Residue by residue: an 81-residue minibinder against a YwqK family antitoxin

The target is a toxin-antitoxin system YwqK family antitoxin from Bacteroidota, and the chain used here may be just one domain of it. In such systems, the antitoxin is the partner that keeps a toxin in check.

Target sequence: MASSIEYRQGKKHGLYRKWYEEGLLSFESEYLDGKQHGTARTWWRNGILRSESNFLNGVPNGVQKQWYSSGALFKKINLVNGKEQGLQQAWRRNGKLYINYEARNGRIFGLKRATLCYQLDDESLKLDEDE

Starting binder: SEREEVLRRLRELIELARRIFRIELVTDEEGNINVVAVVPRRMSPEDERLYNFIRTEFYRIAREAMELNITINLFFFEEEQ

Structure prediction before any mutation:
């Protein structure tokens, strides 16, 4: 994977980019004095936006979004100073909303109930320990 | 490797979280790592503090994973009665 990174006085400053071997951009993030700042993005190999994250002073802050490789919205999370605040949503590939809760100062409201070990519905959840 | 270190830190966080939650790690068909947490309907103040610490540390780990093109998600569900 090819990459380019800008520095000032030994710290990341400006754009940090990575590319897939085929030349498509895979990752891009802004840095200010060694810390992530502004927007970071990732892309699927098919060129579709995979994620868009916002940072303030190295900390996730503001809206965070993710998409399926099809381009459908997967996840929309609101963070303030690295912590969930406000509406947190996720959709299945078919567009059905299945995560929809509100976080207020460390408390969570509106969680859906789940049966252990499976059934986020029309997707199978694997119980694999990943390595 | 950086990937192994991120995954190690994620596993450590999950083990800590299992003291108060049922947590499952699921890799989906696109290779995303989905952490599914089933939380109790009520938590003690101590459990709430641990819960908030876990959420904060999770996003810190997920941020580091993003630079490695690794997507880690955390989903919360409420325990059934």
């Amino acid at each position: 994977m090819a990459s380019s990174i800008e520095y000032r006085q030994g710290k990341k400053h400006g754009l940090y980019r990575k590319w897939y071997e085929e030349g498509l951009l895979s990752f891009e993030s802004e840095y200010l004095d060694g810390k992530q700042h502004g927007t970071a993005r990732t892309w699927w190999r098919n060129g579709i936006l995979r994620s868009e994250s916002n940072f303030l002073n190295g900390v996730p802050n503001g809206v965070q979004k993710q998409w399926y490789s099809s381009g459908a919205l997967f996840k929309k999370i609101n963070l303030v100073n690295g912590k969930e605040q406000g509406l947190q949503q996720a959709w299945r590939r078919n567009g059905k909303l299945y995560i929809n809760y509100e976080a207020r100062n460390g408390r969570i409201f509106g969680l859906k109930r789940a049966t252990l070990c499976y059934q986020l519905d029309d997707e199978s959840l694997k119980l694999d320990e990943d390595e | 490797s950086e990937r192994e270190e991120v995954l190690r830190r994620l596993r450590e966080l999950i083990e800590l979280a299992r003291r108060i939650f049922r947590i499952e790690l699921v890799t989906d068909e696109e290779g995303n790592i989905n952490v599914v947490a089933v939380v109790p309907r009520r938590m003690s103040p101590e459990d709430e503090r641990l819960y908030n610490f876990i959420r904060t540390e999770f996003y810190r780990i997920a941020r580091e994973a993003m630079e490695l093109n690794i997507t880690i998600n955390l989903f919360f569900f409420e325990e059934e009665q």

The site is a broad, strand-rich face with loops around it. It mixes greasy and aromatic residues (Phe27, Trp44, Phe55, Phe74, Ile99, Ile108, Leu111) with many positive ones (Lys18, Arg50, Lys75, Arg92, Arg93, Lys112, Arg113) and a few acids such as Glu84. The starting binder meets it with a helix, carrying Arg55, Tyr59, Arg63 and Met66, and a strand running from Thr71 to Glu78. The loop residue Glu30 reaches Trp44, Ser69 and Arg93.

Structures and outcomes alike are computed: the binding labels come from scoring interfaces in predicted models, not from any measurement.

The first mutant carries Arg22Asp + Glu30Asp + Asn73Asp. Modelled with the target, it is seemingly a much weaker binder, so the starting design remains the incumbent. In that design Arg22 only grazes the target's Leu116 and Cys117, Glu30 bridges to Arg93 and bonds to Ser69, and Asn73 hydrogen-bonds Gln66 and Lys75. With the replacements, the model no longer settles on a reliable placement, so there are no new contacts to read. Glu30Asp keeps the negative charge, whereas Arg22Asp reverses one and Asn73Asp adds one, but nothing here separates the three.

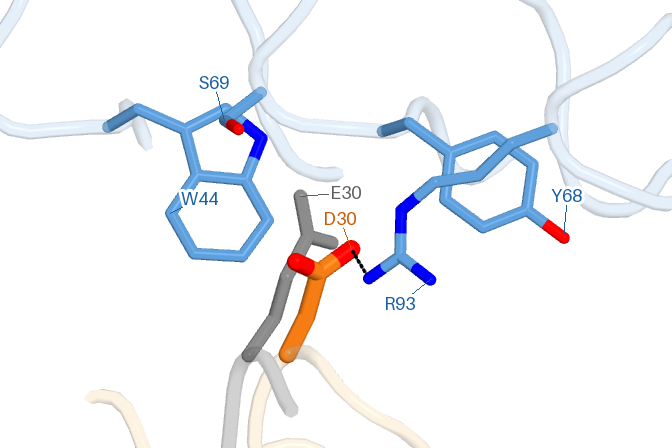
Close-up of Glu30Asp, old side chain gray and new one orange, with target residues Trp44, Tyr68, Ser69 and Arg93 in blue. The close-ups each come from a single predicted structure, whose polar contacts are dashed; the text goes by what most predictions agree on, which may be fewer bonds.

Next, again on the starting design, comes Arg11Tyr + Asn73Thr. The pair appears to impair binding to the target in the model, and the incumbent stays. Arg11 gives up a salt bridge with the target's Glu129, and Tyr11 merely skims Asp128 and Asp130. Thr73 keeps the hydrogen bond to Gln66 but only leans against Lys75, where Asn73 also bonds. A likely reason is the loss of polar and charged pairing, though the whole pose shifts too, and the two replacements can't be told apart.

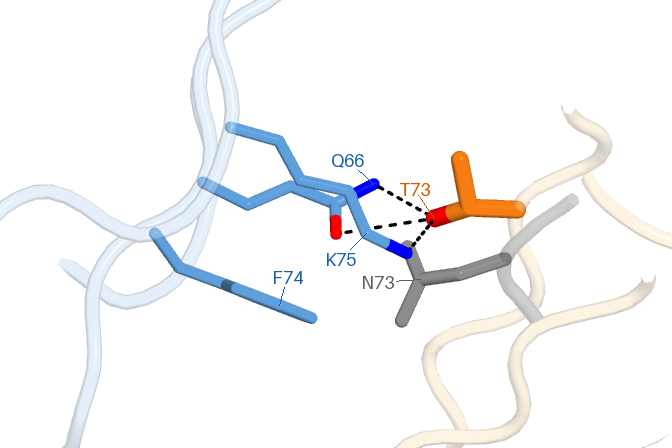
Close-up of Asn73Thr with target residues Gln66, Phe74 and Lys75.

The third mutant is Arg55Tyr + Asn69Ile. Once both are introduced, the binder is predicted to become neither tighter nor weaker, and the incumbent is kept. Arg55 holds the target's Glu84 through a salt bridge. Tyr55 has no charge to offer, but it still hydrogen-bonds the backbone of Glu84 and rests on Lys83, Glu84 and Gly106. Asn69 loses its hydrogen bond to Tyr20, while Ile69 sits against Ser26 and Phe27. Perhaps the new nonpolar contact offsets the lost polar one.

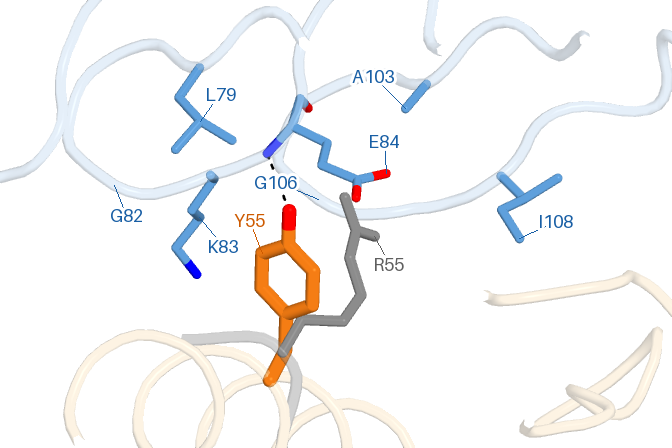
Close-up of Arg55Tyr with target residues Leu79, Gly82, Lys83, Glu84, Ala103, Gly106 and Ile108.

Then Glu30Thr + Met66Gln. This mutant, in its computed complex, is seemingly a much weaker binder, and the incumbent stands. Met66 lies on the helix among the target's Phe27, Ala40, Thr42 and Phe55, and Glu30 has its charge pair with Arg93. The model again gives no dependable placement. Thr30 cannot supply a negative charge, and Gln66 puts a polar group where a greasy one sat. Either could plausibly hurt, and the pair doesn't say which does.

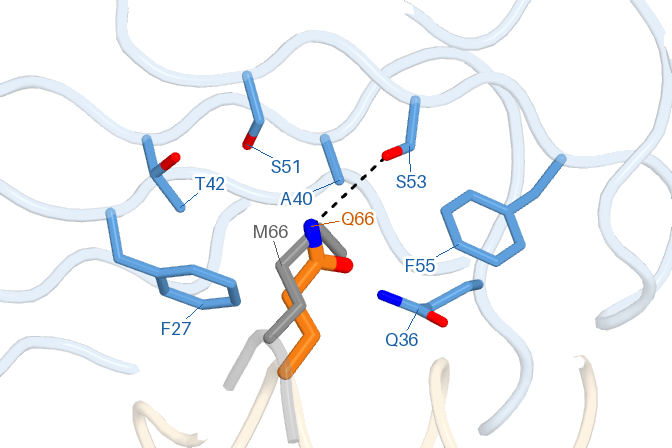
Close-up of Met66Gln with target residues Phe27, Gln36, Ala40, Thr42, Ser51, Ser53 and Phe55.

The fifth mutant combines Glu24Ala + Leu25Val + Glu30Asp. It appears to improve binding to the target, by prediction, and becomes the new incumbent with all three replacements carried forward. Positions 24 and 25 have little contact before or after. Asp30 keeps everything Glu30 has: the salt bridge with Arg93, the hydrogen bonds to Ser69 and its backbone, and the contact with Trp44, now with Ser69 touched as well. The shorter acid seems to suit this spot, but the gain belongs to the trio.

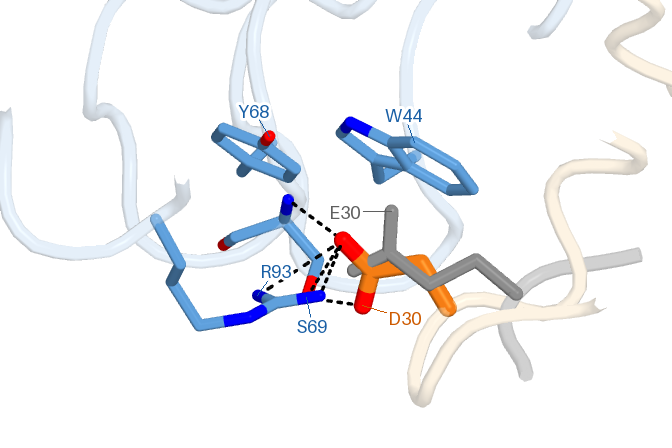
Close-up of Glu30Asp with target residues Trp44, Tyr68, Ser69 and Arg93.

On the new incumbent, the next mutant is Val25Arg + Glu78Tyr. Once these are introduced, the binder is expected to become weaker, and they are dropped. Arg25 gains a salt bridge and backbone pairing with the target's Asp128, where Val25 had no steady contact. Glu78, at the end of the last strand, pairs backbone to backbone with Lys112 and Ala114 and sits on Leu111 and Arg113. Tyr78 keeps none of that and rests on Ile108 instead. Losing the strand pairing may outweigh the new charge pair.

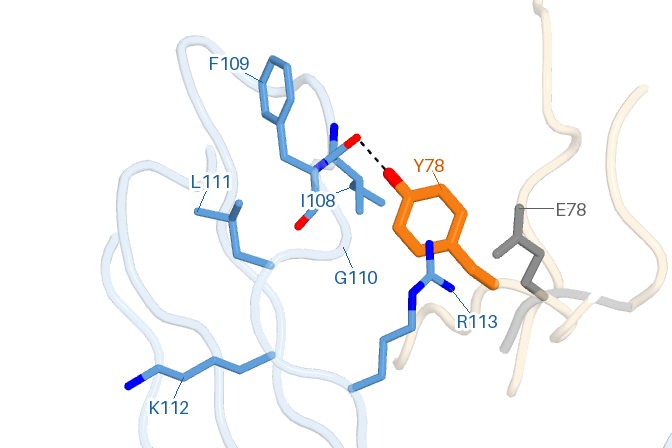
Close-up of Glu78Tyr with target residues Ile108, Phe109, Gly110, Leu111, Lys112 and Arg113.

Arg41Lys + Glu67Ser + Phe76Leu follows. This mutant, as modelled, is seemingly no different as a binder, so the incumbent stays. Arg41 sits near the target's Arg113, two like charges, and Lys41 has no steady contact. Ser67 still lies against Phe27, as Glu67 does. Leu76 touches Ile99, Tyr101 and Leu111 only lightly, where Phe76 has a firmer hold on Leu111. None of these changes removes a strong polar contact, which may be why little moves.

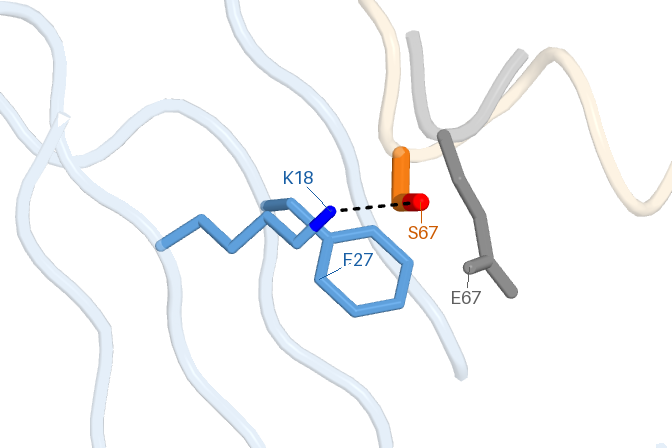
Close-up of Glu67Ser with target residues Lys18 and Phe27.

The next mutant is Val25Asn + Asn32Trp. It appears to impair binding to the target severely, according to the prediction, and the incumbent is kept. Asn25 grazes Gln119 at most. Asn32 sits on the target's Phe74, and Trp32 spreads over Trp44, Tyr68 and Phe74. That looks like a gain in aromatic contact, yet Asp30 loses its hold on Trp44 and its hydrogen bonds to Ser69. The bulk of Trp32 may be crowding that neighbor.

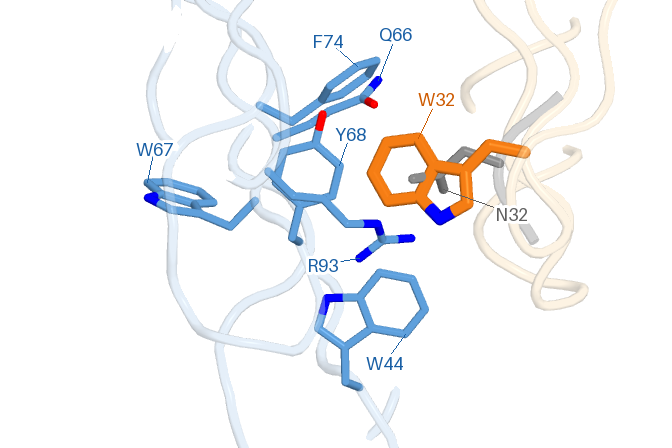
Close-up of Asn32Trp with target residues Trp44, Gln66, Trp67, Tyr68, Phe74 and Arg93.

Now Asp28Gly + Glu78Ile. Once this pair is in, the binder is predicted to become far weaker, and the incumbent remains. Asp28 is only lightly in touch with the target's Tyr68 and Arg93, and Gly28 loses even that. Ile78 holds Leu111 and adds Ile108, but the backbone pairing with Lys112 and Ala114 disappears. Asp30 also lets go of Ser69 as the pose shifts. Extra greasy contact at 78 doesn't seem to pay for the lost polar ones, though either replacement could be responsible.

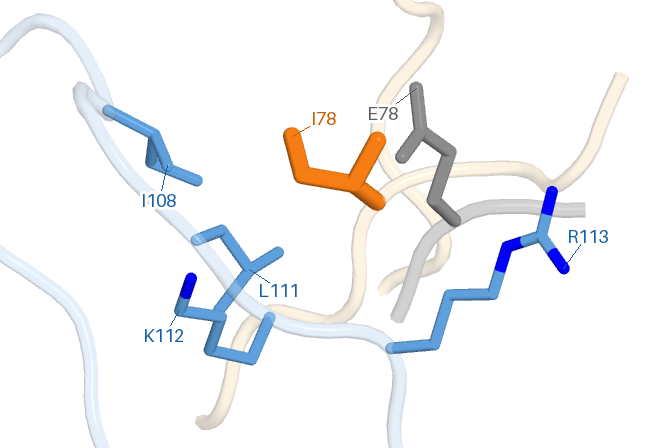
Close-up of Glu78Ile with target residues Ile108, Leu111, Lys112 and Arg113.

Arg18Lys + Phe77Arg is next. Modelled on the target, this mutant is seemingly no different as a binder, and the incumbent is retained. Position 18 has no steady contact either way. Phe77 lies against Tyr98, Ile99, Lys112 and Ala114; Arg77 covers Ile99 and Leu116 instead. The long carbon chain of arginine may be enough to stand in for part of the lost ring.

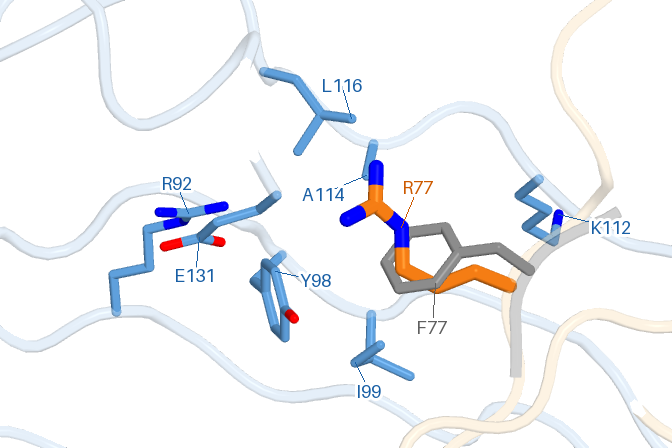
Close-up of Phe77Arg with target residues Arg92, Tyr98, Ile99, Lys112, Ala114, Leu116 and Glu131.

The following mutant carries Asp28Ser + Glu78Pro. It appears to impair binding to the target in the computed model, and the incumbent stays in place. Ser28 has no steady contact. Pro78 only skims Ile108 and loses Leu111, Arg113 and the backbone pairing with Lys112 and Ala114. Proline lacks the backbone N-H that other residues have, so it is a poor fit for a paired strand, although Asp28Ser may contribute.

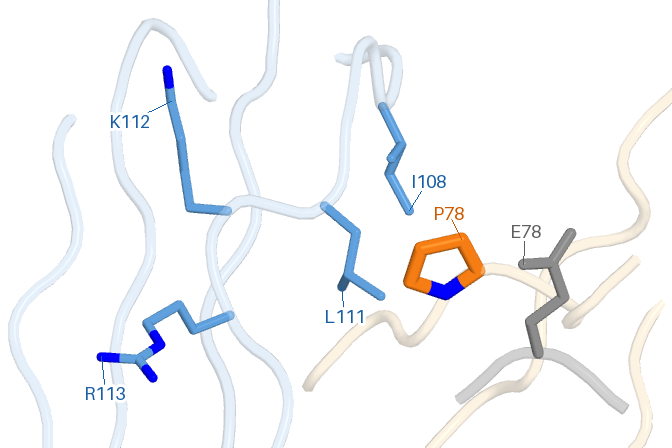
Close-up of Glu78Pro with target residues Ile108, Leu111, Lys112 and Arg113.

Arg55Thr + Phe75Tyr comes next. Once introduced, the two are expected to make a weaker binder, and the incumbent holds. Arg55 has its salt bridge with the target's Glu84, while Thr55 just brushes Gly82. Tyr75 stays among Phe74, Lys75, Ala90 and Ile99 and gains a hydrogen bond to Tyr98. Thr55 is short and uncharged, so the lost grip on Glu84 is the likelier cause, but the pair isn't separated.

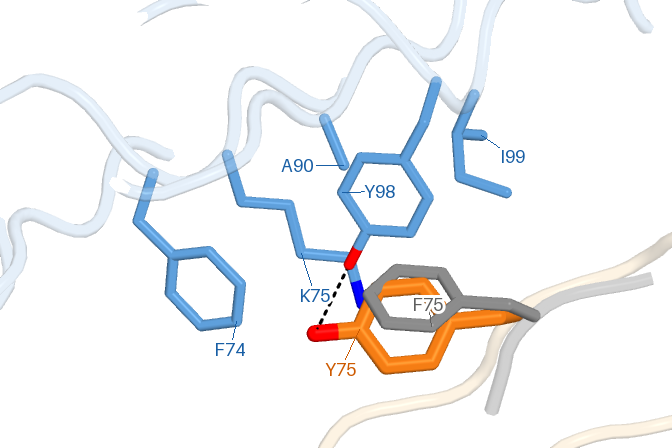
Close-up of Phe75Tyr with target residues Phe74, Lys75, Ala90, Tyr98 and Ile99.

Val26Glu + Tyr59Leu is the next mutant. In the modelled complex it is seemingly a stronger binder, and both replacements carry forward into a new incumbent. Position 26 has no steady contact before or after. Tyr59 hydrogen-bonds and covers the target's Glu84; Leu59 gives that up and only grazes Gly82. On paper that is a loss, so the contacts don't explain the gain.

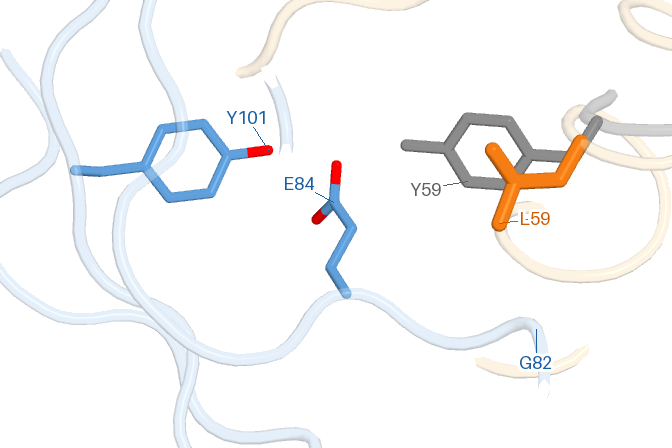
Close-up of Tyr59Leu with target residues Gly82, Glu84 and Tyr101.

On that incumbent, the next mutant is Asp30Ile + Val36Met + Phe77Trp. It appears, by prediction, to impair binding to the target badly, and the incumbent is kept. Asp30 has its bonds to Ser69 and Arg93, Val36 touches Leu125, and Phe77 sits among Tyr98, Ile99, Lys112, Ala114, Leu125 and Leu127. No trustworthy placement comes out of the model. Ile30 can't replace a charge or a hydrogen bond, which is one plausible reason among three replacements.

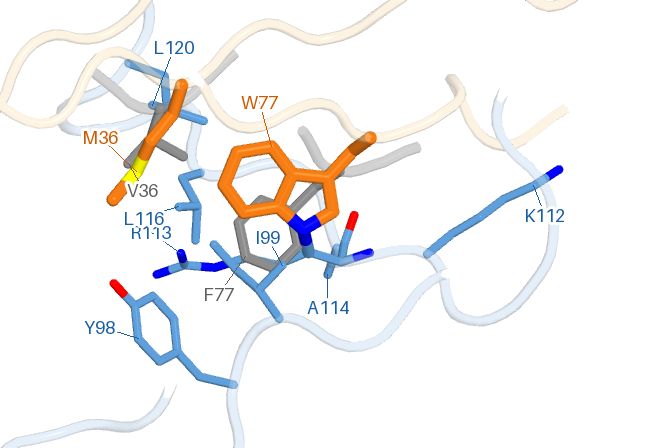
Close-up of Phe77Trp and Val36Met with target residues Tyr98, Ile99, Lys112, Arg113, Ala114, Leu116 and Leu120.

Then Thr27Val + Glu78Lys. Once these are introduced, the binder becomes a tighter one in the prediction, and the mutant is the new incumbent. Position 27 has no steady contact in either form. Lys78 keeps the backbone pairing with Lys112 and Ala114 and the contact with Leu111, and also lies along Arg113. That puts two positive charges close together, so the contacts show what is preserved but not why binding should improve.

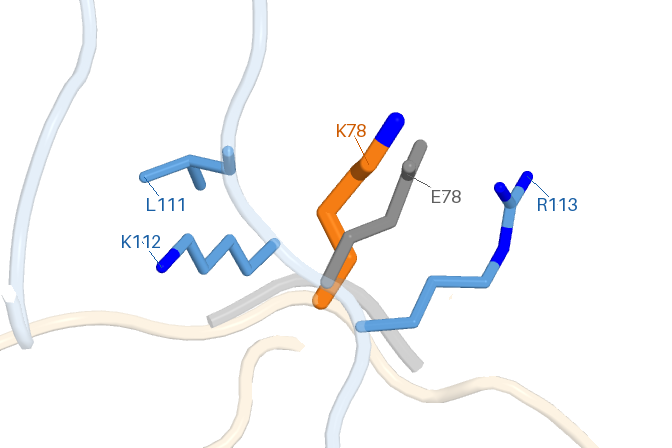
Close-up of Glu78Lys with target residues Leu111, Lys112 and Arg113.

The last mutant is Ile14Leu + Phe76Met. Modelled with the target, it is seemingly a weaker binder, and the incumbent stays. Position 14 has no steady contact. Phe76 sits on Leu111, while Met76 only grazes Tyr101 and Ile108. Phe75 and Phe77 both lose Tyr98 as the pose shifts. Leu76 also loosens the hold on Leu111 without a predicted cost, so that loss alone isn't a sufficient explanation.

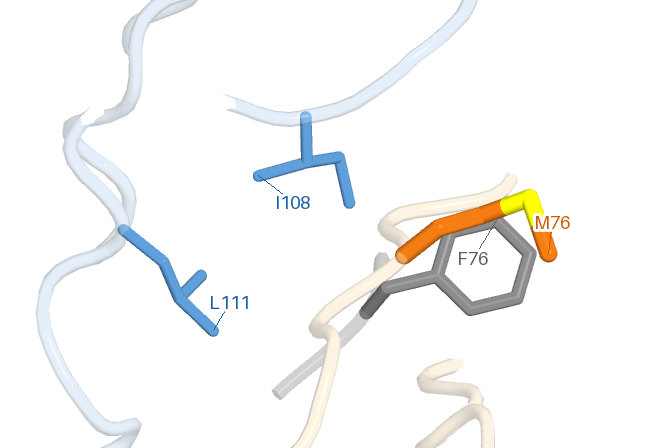
Close-up of Phe76Met with target residues Ile108 and Leu111.

The overall best is therefore the Thr27Val + Glu78Lys mutant, which also carries Glu24Ala, Leu25Val, Glu30Asp, Val26Glu and Tyr59Leu. It is predicted to bind far better than the starting design.

Final binder: SEREEVLRRLRELIELARRIFRIAVEVDEDGNINVVAVVPRRMSPEDERLYNFIRTEFLRIAREAMELNITINLFFFKEEQ

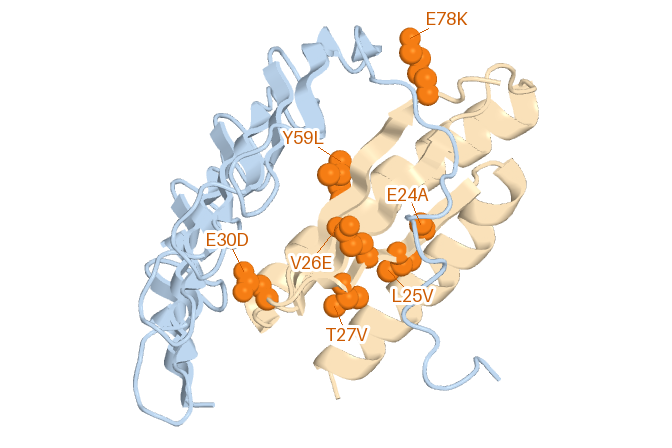
The whole final complex, target pale blue and binder pale orange, with the side chains that differ from the start as orange spheres.

So what does this target want? The predictions favor an acid at 30, to meet Arg93 and Ser69 beside Trp44. Asp30 is in the final design, while Thr30 and Ile30 appear only in much weaker mutants, always with partners. At 78, they favor a residue that keeps the strand pairing with Lys112 and Ala114: Glu and Lys both do, and Tyr, Ile and Pro all lose it in weaker mutants.

Along the same strand, Phe75, Phe76 and Phe77 supply the greasy cover over Phe74, Ile99 and Leu111. There is some slack, since Leu76 and Arg77 look neutral, but Met76 and Trp77 come with losses. Asn73 is best left to bond Gln66 and Lys75, and Asn32 is best kept small. On the helix, keep Met66 nonpolar and give 55 something that reaches Glu84, as Arg or Tyr does and Thr does not. Arg63, never varied, bonds Gln36 and the backbone of Gly58 in the final model. Glu26, there, pairs with Arg92.

Avoid trading polar anchors for bulk or grease near Ser69 and Arg93, and avoid anything that breaks the pairing at 78. Most replacements were tested in company, so treat these as leanings, not rules.